# Designing a minibinder for a colicin immunity protein

Our target is the colicin immunity protein from Burkholderia cenocepacia.

Target sequence: MNMMNIDHHRVYDSSDDFFLLAGSIVMKLTTEAAVDVCERAAQQGLVVARIEGGIWRNPGFEARVDCIWDGADPPVDLDAAEQNNQRAAEFIRSESPPHDVFVVTAPSMTGWKHRRRAGP

Starting binder: NKKEEIRELLKAYLSQILFLLKIAIRIINDGGEDAEDKVEYIIKAMISDTEDFIEMVKRKLNSQ

Co-folded model of the target and the binder:
Amino acid sequence: MNMMNIDHHRVYDSSDDFFLLAGSIVMKLTTEAAVDVCERAAQQGLVVARIEGGIWRNPGFEARVDCIWDGADPPVDLDAAEQNNQRAAEFIRSESPPHDVFVVTAPSMTGWKHRRRAGP
Amino acid sequence: NKKEEIRELLKAYLSQILFLLKIAIRIINDGGEDAEDKVEYIIKAMISDTEDFIEMVKRKLNSQ
């Protein structure tokens, strides 16, 4: 599944959709889904590099300057990713309310390349 | 007021776009096999977000 199927005017309420559709960078998530994404991300091989939050104006996302969190920059190991991603989840919890939509940028913990390889 | 509200919207939107551009450049510099496809997708997301931003500003200008 690739990112071409993400609806930019939808706020997704399931972290499963984030992982299935590769929602990093582009998917708009409810608070609960975004927290769950952050808490599950390390087990999915991801590290949360940035969170942008704001208000849903249907259909527009009003991003807010006071709801930005910058995280670790890959590469990082699993322990560092878990610690980082827990802090990301705590940020989202602390910002909601009043913010009700979040975009999570979560690259691979090994780097920004998205190479899929069968091999050693 | 209306002008201050629009300035706050601009700050947030421009911050979002700066981050997306930074990420897109980084993906290209890292040179993965799907880098161009990923960047194309980011650009498409920016176009959609830009269209929404313009509409939000229009609504603010017309509502007050």

Every structure and effect on binding here is a computed best guess, not a measurement.

## Along the two helices

The binder bearing D52→Y is predicted to stick to the target less well than the parent sequence, our starting design. D52, on helix 2, hydrogen-bonds to target H9 and rests against G60. The tyrosine variant cannot be placed reliably, so its contacts offer no explanation. We keep aspartate.

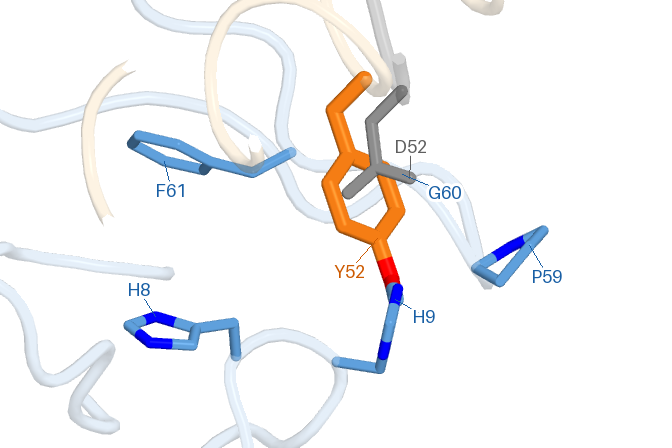
D52→Y near target H9, G60 and F61, with the old side chain gray, the new one orange and target residues blue. Each close-up shows one of several predicted models, with close polar atoms joined by dashes; the text follows the consensus of the predictions, so the two can differ.

Consider S15→E/I42→V, which tends to leave predicted binding alone. On helix 1, S15 hydrogen-bonds to target R50; glutamate does so through its backbone and also reaches target I68. On helix 2, the shorter valine loses target I25. Gain and loss may cancel, and the parent sequence stays.

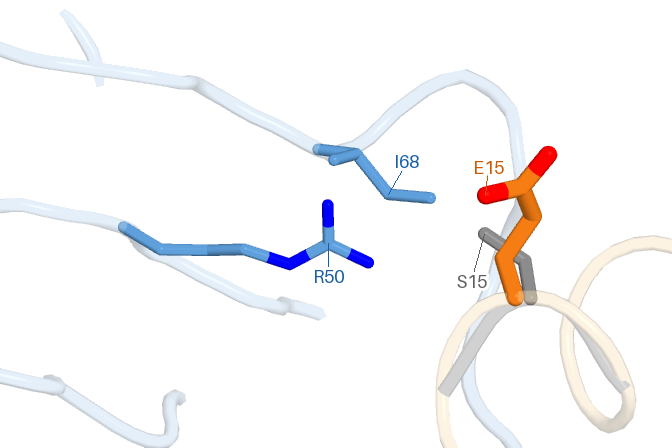
S15→E beside target R50 and I68.

In the Q16→M variant, modelled recognition of the target is better. Glutamine on helix 1 lies against target E52, and methionine keeps that contact while adding F61. A flexible, nonpolar side chain plausibly suits that aromatic ring. This becomes our parent sequence.

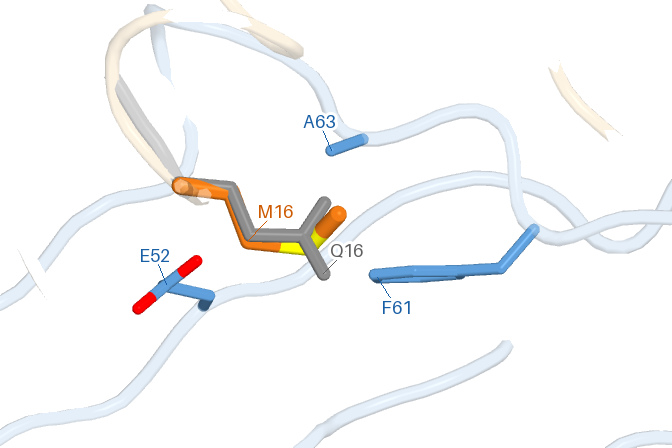
Q16→M among target E52, F61 and A63.

S15→D/I23→Y/D30→W probably makes no difference to binding, the model suggests. On helix 1, D15 forms a salt bridge with target R50 but approaches the negative E52. Y23 adds target I25 and T105 to its W112 contact, and W30 trades target K113 for W112. Repulsion may offset the extra packing; we adopt none of these mutations.

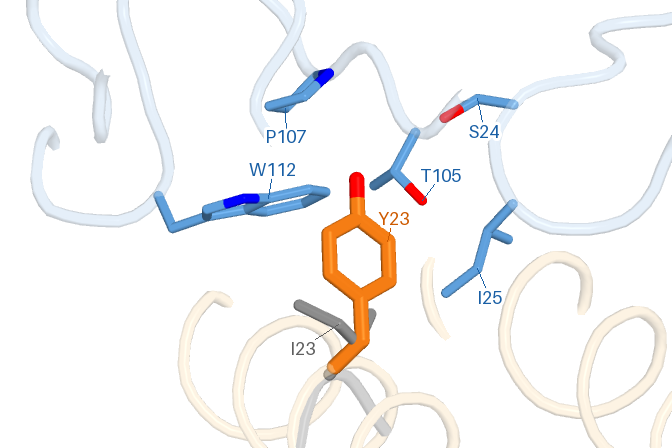
I23→Y with target I25, T105 and W112.

The E33→M/D52→L/K60→R variant underperforms the parent sequence in computed binding. The binder's loop loses a glancing contact with target R116. L52 lies against target H9 and K28 without a hydrogen bond, while R60 pairs with target E62 but remains near the positive R57. Elsewhere, binder M16 loses target F61, and binder D49 loses its salt bridge to K28. We cannot single out a cause, and we drop all three.

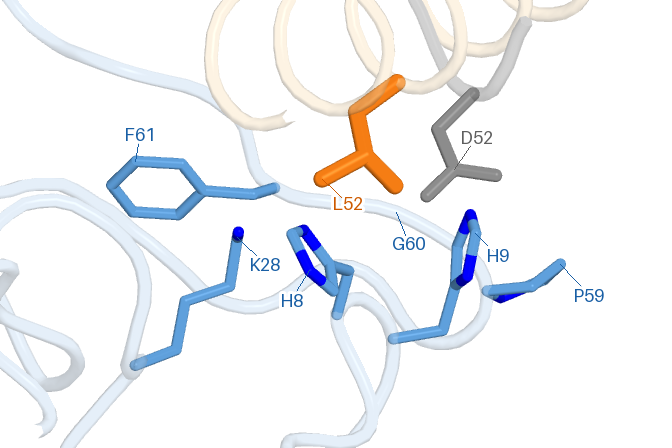
D52→L near target H9, K28 and G60.

The expected outcome of K44→E for engagement of the target is no change. This helix 2 lysine has no lasting partner, and glutamate only grazes target M4 and H8. The position seems too peripheral for the charge reversal to matter, so we leave it alone.

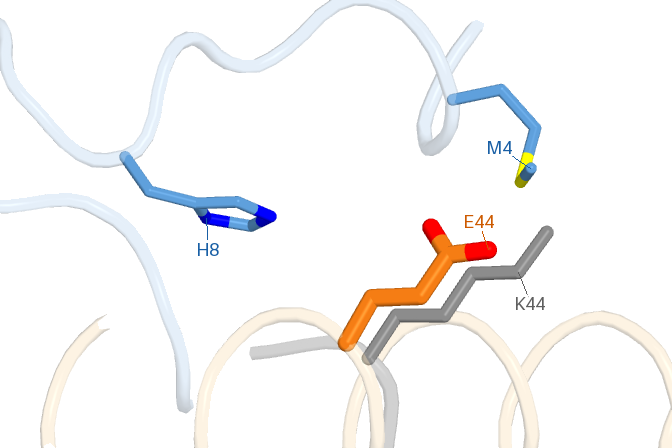
K44→E beside target M4 and H8.

## Facing the target's strands and N-terminus

The binder bearing F19→M is predicted to hold the target less well than the parent sequence. On helix 1, F19 covers target R50 and T105, both on strands, whereas methionine keeps only R50. A broad ring presumably spans this surface better, and we retain it.

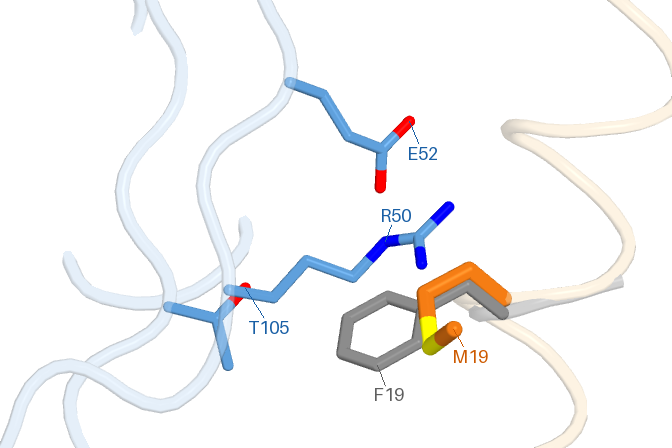
F19→M with target R50, E52 and T105.

Now consider R26→A/Y41→H, which leaves modelled binding about where it is. Alanine on helix 1 gives up a salt bridge to target D73 and packing against W112. On helix 2, Y41 touches target M4, I6 and V26; histidine instead sits against M3 and M4 and hydrogen-bonds to the M4 backbone. Either both mutations matter little or they offset each other. Neither goes forward from this variant.

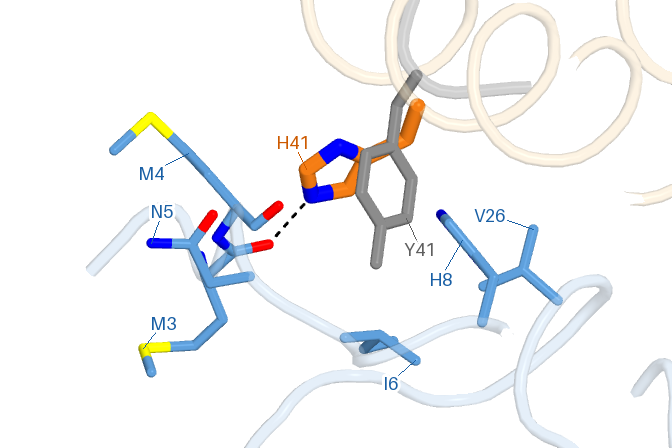
Y41→H among target M3, M4, I6 and V26.

In the S15→L/L20→Y/S48→G variant, predicted recognition is poorer. L15 only skims the target, as serine does in the current parent sequence. Y20 turns a faint contact with target I25 into packing and a hydrogen bond to its backbone. G48, however, loses serine's packing against target H8 and hydrogen bond to H9. That loss, or glycine's tendency to loosen helices, may outweigh the gain. We discard the set.

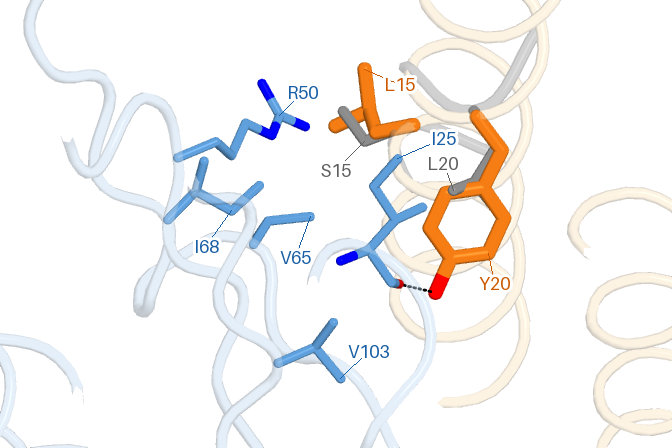
L20→Y and S15→L with target I25, R50, V65 and I68.

By the model's estimate, L9→Q/F19→T/A45→V probably impairs binding severely. In the parent sequence, L9 meets target E62, F19 meets R50 and T105, and A45 meets V26. The variant has no trustworthy placement, so we cannot read its contacts. Losing the F19 ring is a reasonable suspect, given the methionine result, but it is not isolated here. The parent sequence stands.

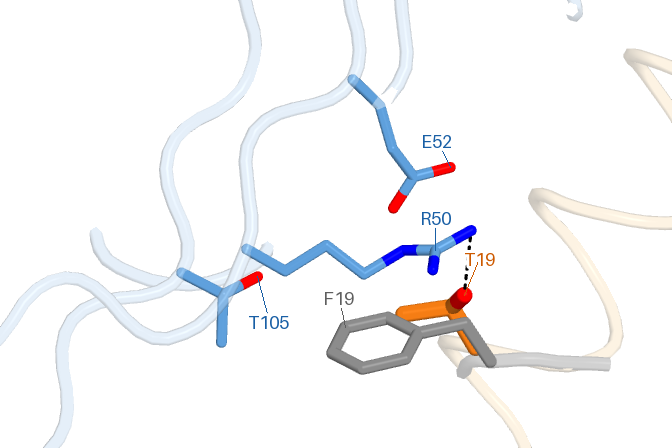
F19→T near target R50, E52 and T105.

## Around target R57 to V65 and the flanking loops

In predicted binding, the K11→L/M16→H/R26→V variant falls far below the parent sequence. Along helix 1, L11 loses a light touch on target V65, and V26 keeps target W112 but forfeits the D73 salt bridge. H16 hydrogen-bonds to target E52 but leaves F61, which binder M56 also loses. Since an earlier variant tolerates removing R26, losing F61 looks the likelier cause. We keep none of these.

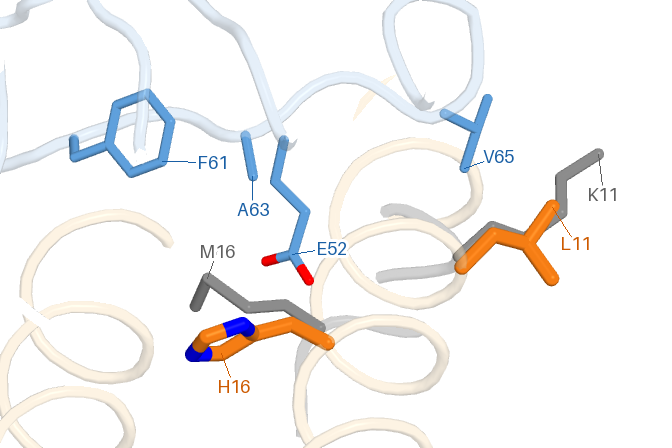
M16→H and K11→L with target E52, F61, A63 and V65.

The computed outcome of E8→L/A12→M/L20→I for engagement is a large loss. On helix 1, L8 gives up a faint contact with target V65, and I20 settles against target I25. A12 nestles against target A63, R64 and V65; methionine keeps these and adds I68. Yet binder M56 loses target G60 and F61. Perhaps the bulk at position 12 shifts the binder, though the contacts do not establish that. We set this variant aside.

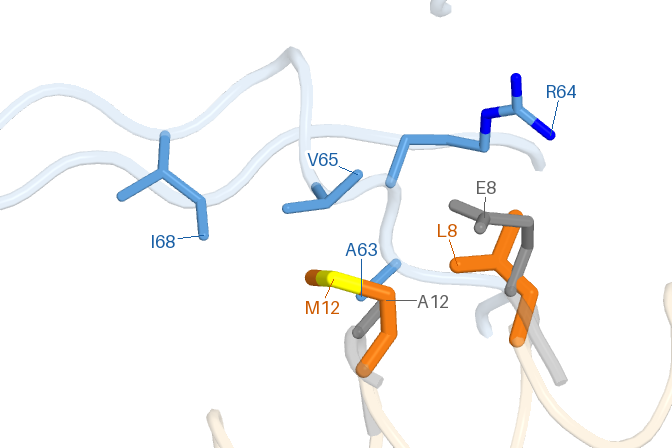
A12→M and E8→L beside target A63, R64, V65 and I68.

The binder bearing A45→M/K60→H is expected to stick less well than the parent sequence. On helix 2, M45 keeps target V26 and adds H8, while H60 removes a positive charge near target R57. Both look harmless, and contact with target I25 simply passes from binder I42 to I23. The contacts leave this result unexplained, and the parent sequence stays.

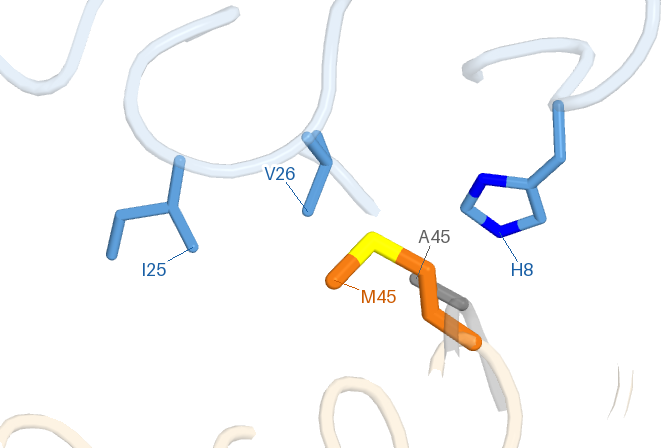
A45→M with target H8, I25 and V26.

Consider D52→N, which tends to worsen predicted binding. Asparagine stays against target G60 but loses the hydrogen bond to H9, and nearby binder M56 comes away from target R57, G60 and F61. With the tyrosine and leucine variants also faring worse, a small carboxylate may help seat this part of helix 2. D52 remains.

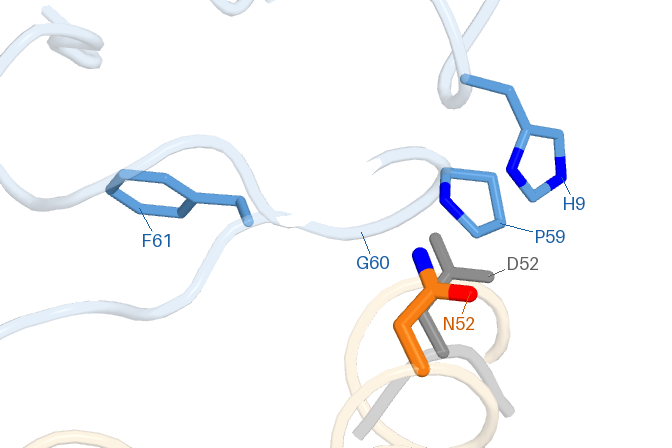
D52→N near target H9, P59, G60 and F61.

In the D30→E/Y41→H/M56→N variant, modelled recognition is far better. D30 only rests against target K113; the longer glutamate also hydrogen-bonds to its backbone and reaches W112. H41 gives up target I6 and V26 but bonds to the backbone of M3 and M4. N56 exchanges methionine's packing on target R57, G60 and F61 for a hydrogen bond to the F61 backbone, while keeping E62.

Notice that each new side chain finds target backbone, which may explain the gain, although none earns the credit alone. Binder D52 also loses its bond to target H9, so that bond appears dispensable here. All three mutations enter the parent sequence.

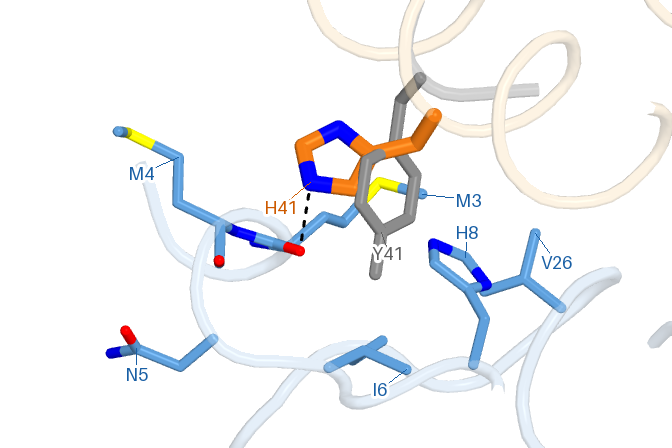
Y41→H with target M3, M4, I6 and V26.

A45→F/E55→L probably improves binding, according to the prediction. On helix 2, alanine touches only target V26, while phenylalanine extends to K28 and V103. E55 has no lasting partner, but leucine lies against target P59. The added nonpolar contact seems to outweigh the loss of binder D49's salt bridge to target K28, though we cannot separate the two mutations. We keep both.

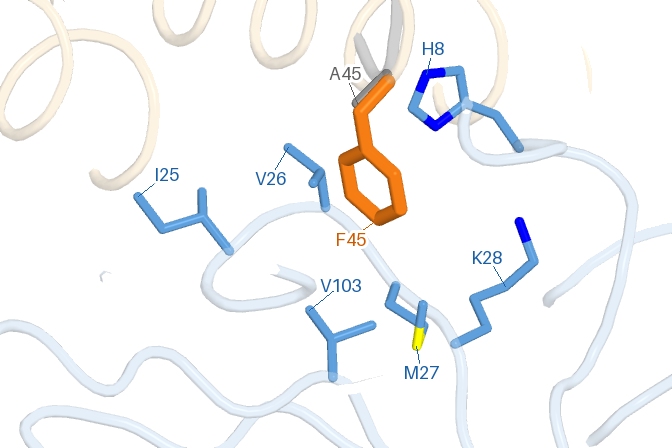
A45→F among target V26, K28 and V103.

## The whole interface

That last variant is our best overall, with predicted binding far better than the starting design's. It carries Q16→M/D30→E/Y41→H/A45→F/E55→L/M56→N.

Final binder: NKKEEIRELLKAYLSMILFLLKIAIRIINEGGEDAEDKVEHIIKFMISDTEDFILNVKRKLNSQ

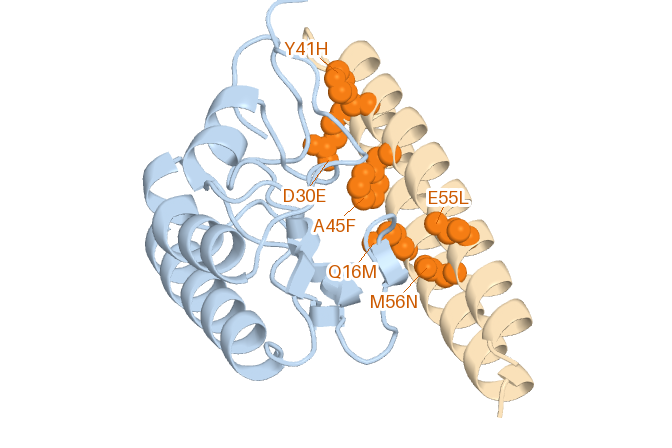
The final complex, with the target pale blue, the binder pale orange and side chains that differ from the start as orange spheres.

So what does this target want? On helix 1, the predictions favor methionine at 16 against target F61 and an aromatic ring at 19 across target R50 and T105, each supported by a single mutation. More tentatively, they favor a small residue at 12. On helix 2, they prefer aspartate at 52 to every replacement tried.

From grouped mutations, the predictions favor polar side chains that reach target backbone: glutamate at 30, histidine at 41 and asparagine at 56. They also favor phenylalanine at 45 together with leucine at 55 for nonpolar packing. In the final model, the binder's loop joins in, with backbone hydrogen bonds to target H114 and salt bridges from E33 and D34 to target R116.

The predictions argue against replacing binder F19 or D52 and, less certainly, against bulk at 12 or glycine at 48. They also disfavor giving up contact with target F61 unless something takes its place, as the hydrogen bond from binder N56 does.